# A nanobody against a helix and strand of a monooxygenase

A surface rich in glycine and alanine offers few side chains to grip, so a binder must find its hold in close fit and in the scattered polar groups available. Such a site, formed by a helix and a neighboring strand, was the problem posed by the antibiotic biosynthesis monooxygenase from Croceicoccus. All structures and binding effects described here were computed, and none was measured.

Target sequence: MQVIVAGWIKMAGDAAPTLQSATGHIDAALAEKGCLAYEWAVYPDKPDTILVFERWDSVDTLIAHLNAEPYFAMGGHLEAAGIAGADVLCHSVTGSQNIYGNDGLIAEEIFGQRTR

Starting nanobody: EVQLVESGGGLVQPGGSLRLSCTASGMINGFTWMGWYRQAPGNQRELAATIGFFGTTKYADSVKGRFTISRDKNTVYLQMNSLKPEDTAVYYCHLRRIGLDGSSDHYWGQGTQVTVSS

Predicted structure:
């Protein structure tokens, strides 16, 4: 039961410097057991907005992260820089499928429904 | 609703110490700041000290080095050392919660008198 964490965080100012100085926290989170993805990026046309994407192999590993030093270190880093808003949700995953096949074309079905 | 329960305060001589505490009812997680604003007679209410959920602290210049704010979940403490007569004020516990849309909710305690007098 993988979990996807996705959303955005709005900073009080430009987010790029904050993320550039956060690489150590990102690396620490990526090293945690069960972390499959941990991506934080500045929006192309919204310099104060961070897009957040994470994948965890279970709810238990996400909960462990939420109690671990890398989570609090990132939270403190953002808090010091100034958070102006956030909309970040976790989503339970009931299934996953490749959108593209080995031929580079979209799959004929998405979760059993035809694409064409 | 969030409710703030304050304790501490009182009368102390210059150079003395006091410790204030404030507990917020309910679950206070994420992007919250808790601390104290103070208001002396005839003055505007001003920030004394505040601390974020993740430990970031902010202090008024007039109290730096003398006041220490700390936080344990939904309880915040203000250790006030080397008190001066100009620290005399009503100290209000304050909680700020940043909403999903960037708006802020503000909650205030009833206030606690601190008097520094010989």
């Amino acid at each position: 039961m993988q979990v996807i964490v996705a959303g955005w965080i709005k900073m009080a100012g430009d987010a790029a410097p904050t993320l550039q100085s956060a690489t150590g926290h990102i690396d620490a989170a990526l090293a945690e057991k069960g972390c499959l993805a941990y991506e934080w990026a500045v929006y192309p046309d919204k310099p104060d907005t961070i897009l957040v994407f994470e994948r965890w192999d279970s709810v238990d590993t996400l909960i462990a992260h939420l109690n671990a030093e890398p989570y609090f270190a990132m939270g403190g880093h953002l808090e010091a820089a100034g958070i102006a808003g956030a909309d970040v949700l976790c989503h339970s995953v009931t299934g996953s499928q490749n959108i593209y096949g080995n031929d580079g074309l979209i799959a004929e079905e998405i979760f059993g429904q035809r694409t064409r | 609703e969030v409710q703030l329960v304050e304790s501490g305060g009182g009368l102390v001589q210059p150079g003395g110490s006091l410790r204030l505490s404030c507990t917020a009812s309910g679950m206070i997680n994420g992007f919250t700041w808790m601390g104290w604003y103070r208001q002396a007679p005839g003055n505007q209410r001003e920030l004394a000290a505040t601390i974020g959920f993740f430990g970031t602290t902010k202090y008024a210049d007039s109290v730096k080095g003398r006041f220490t704010i700390s936080r344990d979940k939904n309880t915040v403490y203000l250790q006030m050392n080397s008190l001066k007569p100009e620290d005399t004020a009503v100290y209000y516990c304050h909680l700020r919660r940043i909403g999903l849309d960037g708006s802020s909710d503000h909650y205030w305690g009833q206030g606690t008198q601190v008097t520094v007098s010989s």

Residues are numbered sequentially along each chain, without an antibody numbering scheme. In the starting model, the binder's CDR2 loop gathered around target E79, hydrogen-bonding to it through the backbones of residues 53 to 56 and the side chain of T56. Binder F54 lay on the helix, F31 and W33 added aromatic contacts, and CDR3 reached the strand. Each mutant was made from the best design so far and compared with it.

## 1. T32→N

Binder T32, in CDR1, only grazed target E79. Replacing it with asparagine left the design level by the score, and the mutation was not kept. N32 was just as peripheral. Nearby, binder F31 traded target A86 for G75 and L78, with no evident net benefit.

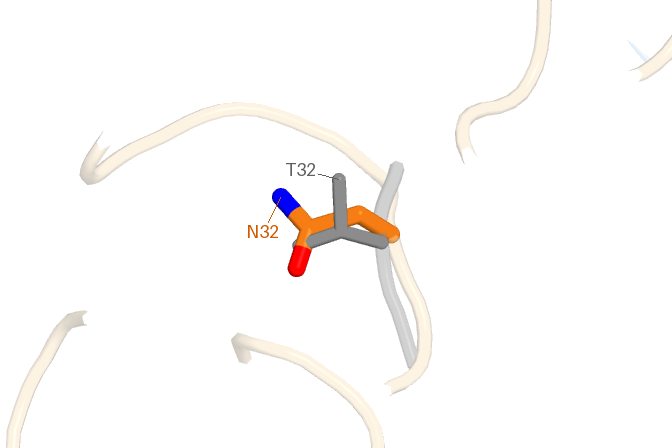
T32→N, with no target residue near enough to draw; close-ups show the old side chain in gray, the new in orange and target residues in blue. Dashes in these pictures mark polar contacts in a single prediction; the discussion ignores those that don't recur across predictions.

## 2. L100→N

In CDR3, binder L100 rested against D87 of the target strand. The asparagine mutant was superior by the score and became the best design so far. N100 touched the same aspartate, so the contacts alone did not explain the gain. A polar amide may be a better neighbor for a carboxylate than a hydrocarbon is.

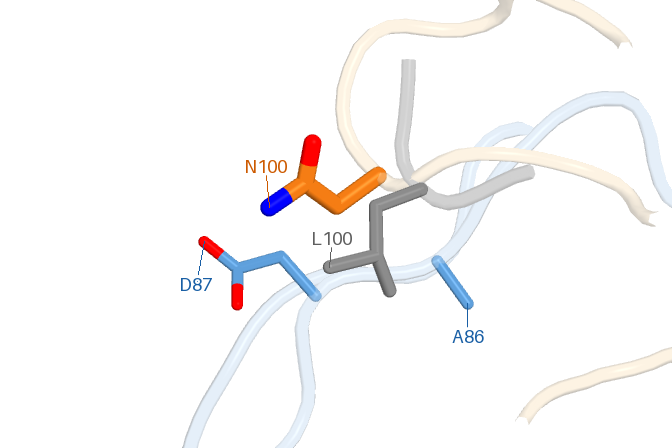
L100→N beside target A86 and D87.

## 3. G52→L

Binder G52, in CDR2, made only marginal contact with target E79. With leucine there, the design was far inferior by the score, and no reliable pose emerged. Glycine directly preceded the residues that held E79, so a bulky side chain may have crowded or reshaped that loop.

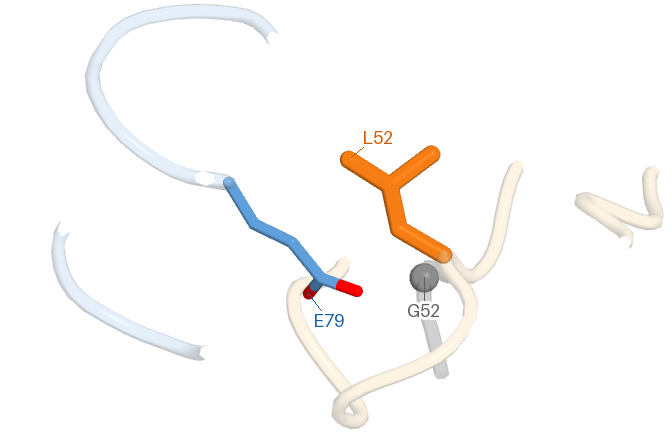
G52→L near target E79.

## 4. I98→L

Binder I98, in CDR3, lay along target I83, A84 and G85. Exchanging it for its isomer leucine made no clear difference by the score, and isoleucine stayed. L98 covered the same residues, while binder F31 exchanged target A86 for L78 and binder W33 reached target I83. The patch seemed indifferent to where the side chain branched.

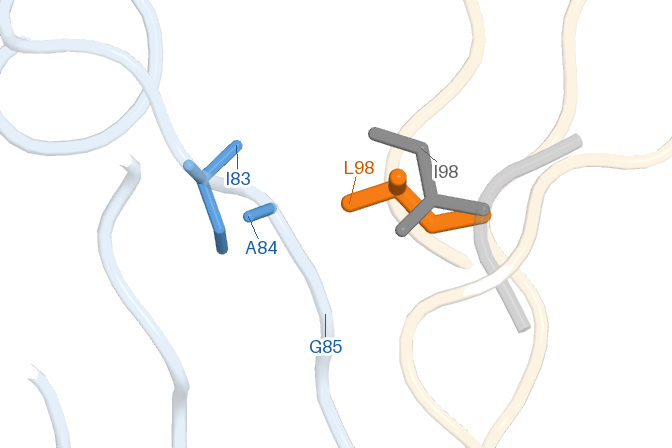
I98→L against target I83, A84 and G85.

## 5. T56→R

Binder T56 touched target E79 and hydrogen-bonded to it through both backbone and side chain. Arginine in its place proved far inferior by the score. R56 kept the backbone bond and touched target A80, but the side-chain bond disappeared, as did the backbone bond from binder G55. Although opposite in charge to E79, arginine formed no salt bridge and was probably too long to replace a closely placed hydroxyl.

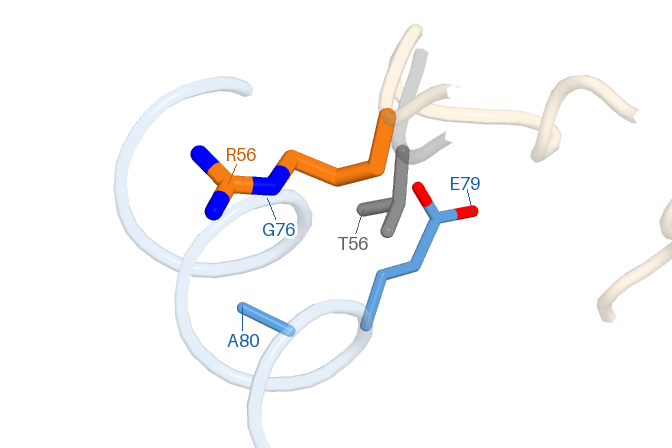
T56→R with target G76, E79 and A80.

## 6. F54→R

Binder F54, in CDR2, spread over target Y71, F72, G75, G76 and E79, and its backbone bonded to E79. By the score, the arginine mutant was far inferior. It yielded no trustworthy pose to inspect. The two target glycines leave a flat stretch of helix beside aromatic residues, a surface that plausibly suits a ring better than a flexible, charged chain.

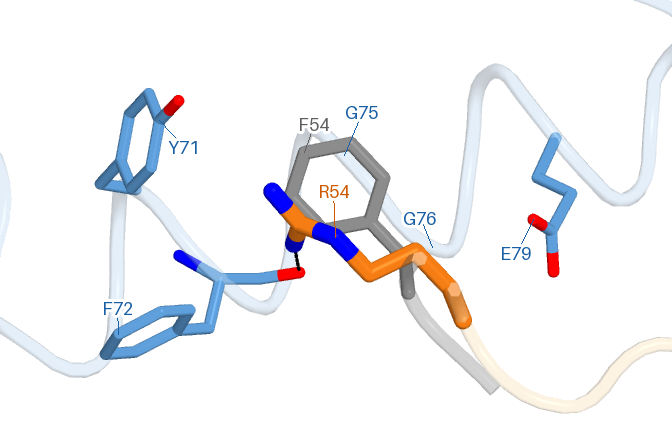
F54→R with target Y71, F72, G75, G76 and E79.

## 7. T56→K

Lysine was next placed at binder T56, whose hydroxyl and backbone both bonded to target E79. The result was far inferior by the score. Like arginine, K56 retained the backbone bond and reached target A80 but lost the side-chain bond. Binder F31 also left target I83, and binder N100 left target D87. The shared loss suggested that hydrogen-bond geometry mattered more here than complementary charge.

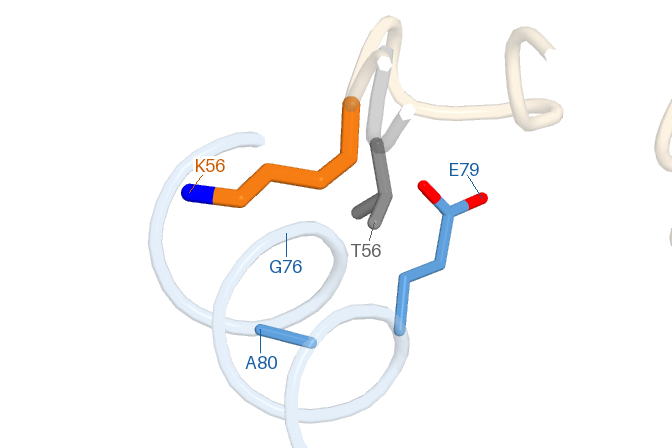
T56→K with target G76, E79 and A80.

## 8. F54→L

This mutation put leucine in place of binder F54, the ring covering the target helix between Y71 and E79. The mutant ranked as far inferior by the score and could not be placed with confidence. Nonpolar character alone was apparently insufficient, perhaps because leucine lacks the broad, flat face of phenylalanine.

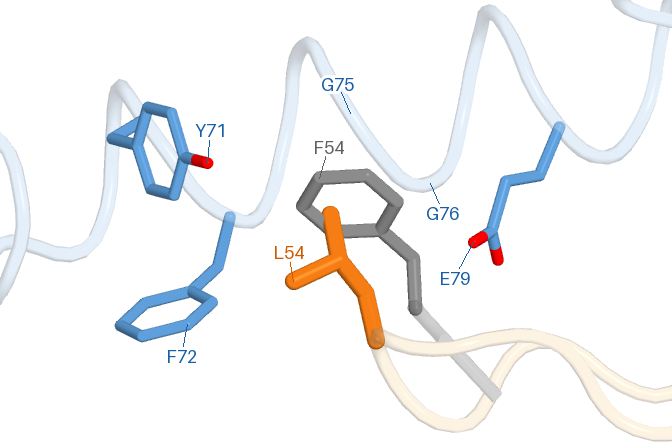
F54→L with target Y71, F72, G75, G76 and E79.

## 9. G55→M

Binder G55 contributed a backbone hydrogen bond to target E79. Methionine at this CDR2 position was inferior by the score. M55 preserved the bond and added no contact, leaving the decline without a visible cause. Glycine readily adopts backbone angles that strain other residues, and the loop may have relied on that freedom.

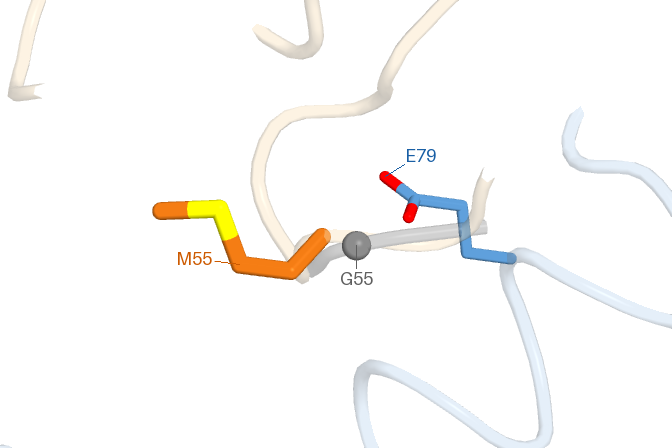
G55→M near target E79.

## 10. N100→E

Binder N100, in contact with target D87, was changed to glutamate. The two designs were comparable by the score, and asparagine was retained. E100 still touched D87, now bringing two negative charges close together. The lack of a clear penalty suggested a forgiving position, possibly one where water could screen the repulsion.

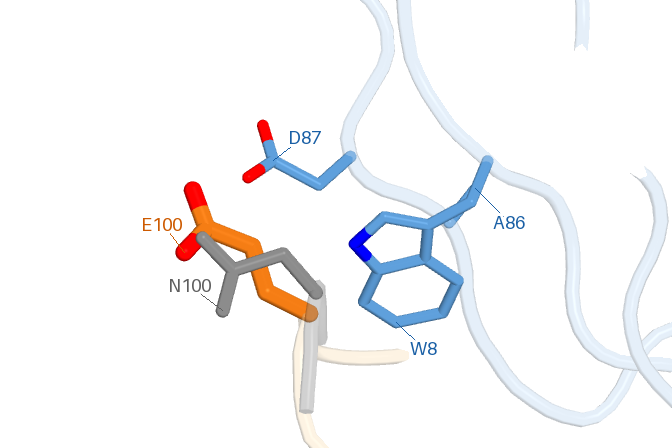
N100→E with target W8, A86 and D87.

## 11. G55→D

Aspartate was introduced at binder G55, a backbone partner of target E79. The score marked this mutant as inferior. D55 lost the hydrogen bond and only brushed E79. Binder T56 gained target A80, while binder F31 and N100 lost target I83 and D87, respectively. Charge repulsion may have contributed, but neutral methionine had also cost ground, so the simpler inference was a preference for glycine itself.

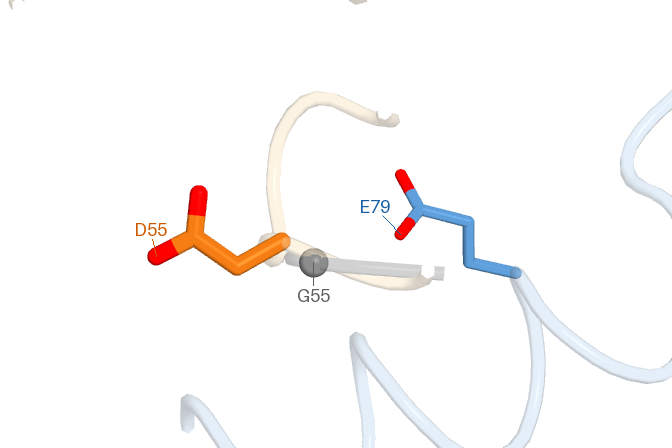
G55→D near target E79.

## 12. G102→H

Binder G102, in CDR3, scarcely reached target A84 and G85. Histidine there gave a design superior by the score, which became the best design so far. H102 hydrogen-bonded to D48 in a target loop, settled against A84 and formed a backbone-to-backbone bond with that alanine. Binder F31 also gave up target A86 for G75, L78 and E79. The new bonds were the likelier source of the gain, since a similar F31 shift had brought no benefit with T32→N.

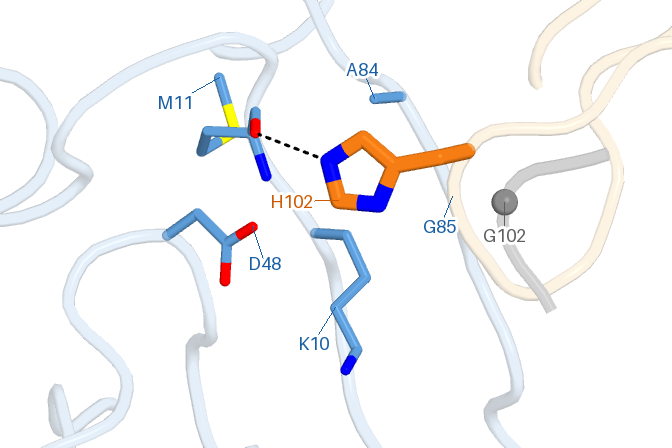
G102→H with target K10, M11, D48, A84 and G85.

## 13. F54→N

In the design carrying N100 and H102, binder F54 still covered target Y71, F72, G75, G76 and E79. Substituting asparagine produced a far inferior mutant by the score, with no dependable pose. A small polar amide presumably could not replace the ring's nonpolar surface, even in a design that had gained bonds through CDR3.

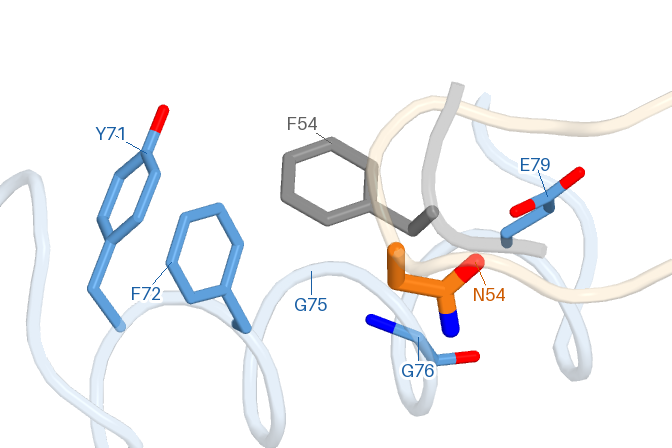
F54→N with target Y71, F72, G75, G76 and E79.

## 14. D101→Y

Binder D101, in CDR3, lay against target K10. Its replacement by tyrosine was far inferior by the score. Y101 left K10 and merely skimmed target W8, and binder H102 lost its bond to target D48. Binder F31 moved from target G75 and E79 to A86, while binder I98 and N100 picked up target I83 and W8. The bulky ring probably rearranged CDR3, besides removing a negative charge suited to the lysine.

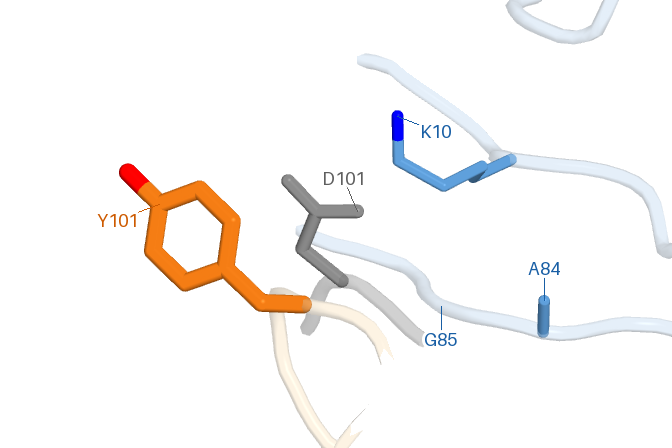
D101→Y with target K10, A84 and G85.

## 15. F54→D

Aspartate took the place of binder F54, which touched the target helix at Y71, F72, G75, G76 and E79. Judged by the score, the mutant was far inferior, and its pose was unresolved. A carboxylate near E79 would be unfavorable, but every replacement tried here had fared similarly, whatever its charge. Loss of the aromatic ring was the common explanation.

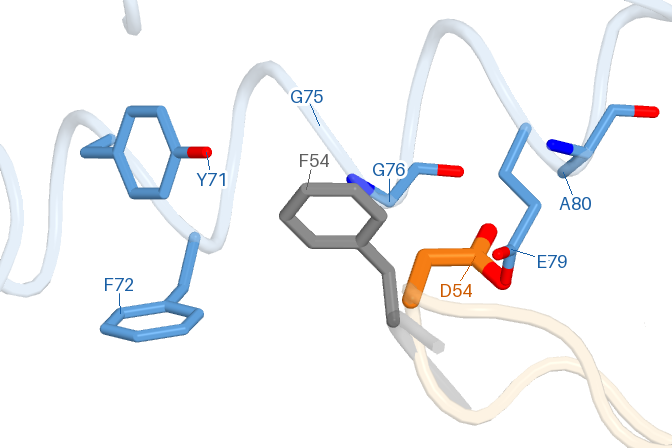
F54→D laid onto the earlier design's pose, with target Y71, F72, G75, G76, E79 and A80.

## 16. F31→W

Binder F31, in CDR1, contacted target G75, L78, E79 and I83. Enlarging it to tryptophan gave an inferior design by the score, so phenylalanine remained. W31 touched the same residues, and the contacts offered no explanation. The larger ring may simply have fitted the space less comfortably.

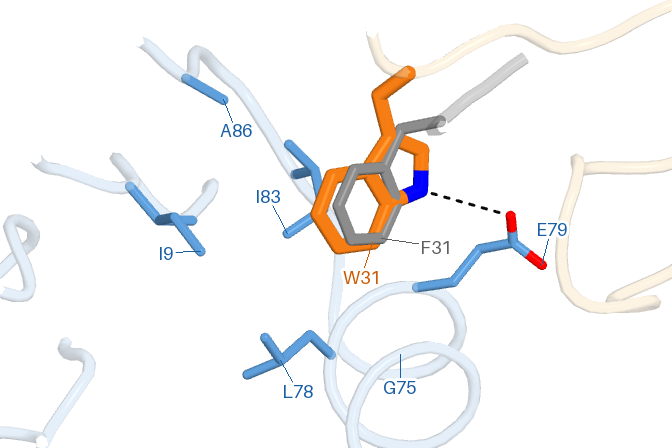
F31→W with target I9, G75, L78, E79, I83 and A86.

## The final design

The best design overall carried L100→N and G102→H and was far superior to the start by the score. Its interface was predicted with moderate confidence. In this model the backbones of binder G99 and N100 also bonded to the backbone of target A86.

Final nanobody: EVQLVESGGGLVQPGGSLRLSCTASGMINGFTWMGWYRQAPGNQRELAATIGFFGTTKYADSVKGRFTISRDKNTVYLQMNSLKPEDTAVYYCHLRRIGNDHSSDHYWGQGTQVTVSS

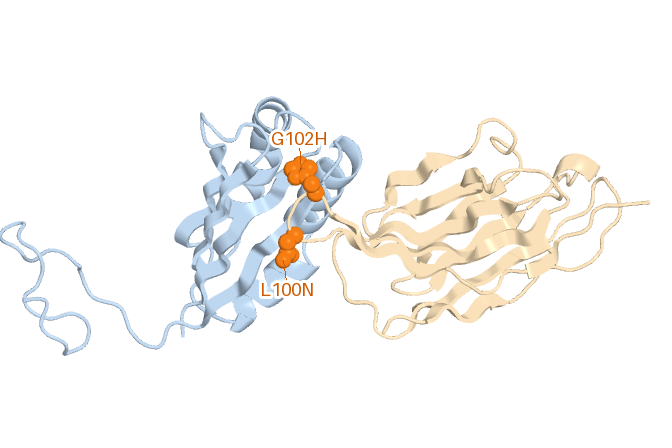
The final complex, with the target in pale blue, the binder in pale orange and the side chains that differ from the start as orange spheres.

## What this target wants from a binder

On the helix, the predictions favored phenylalanine at binder position 54, over target Y71, F72, G75 and G76, and a compact CDR2 surrounding target E79 with hydrogen bonds. That meant glycine at 52 and 55 and threonine at 56. They disfavored nonaromatic residues at 54, added side chains at either glycine, and long cations at 56. At binder position 31, phenylalanine was preferred to tryptophan.

Along the strand, they favored backbone pairing with target A84 and A86, histidine at binder 102 to reach target D48, and aspartate over tyrosine at binder 101, beside target K10. Binder position 100 did better with a polar residue than with leucine, while 98 accepted either isoleucine or leucine. Overall, predicted binding benefited from preserving the close fit at the helix and adding well-placed polar groups in CDR3.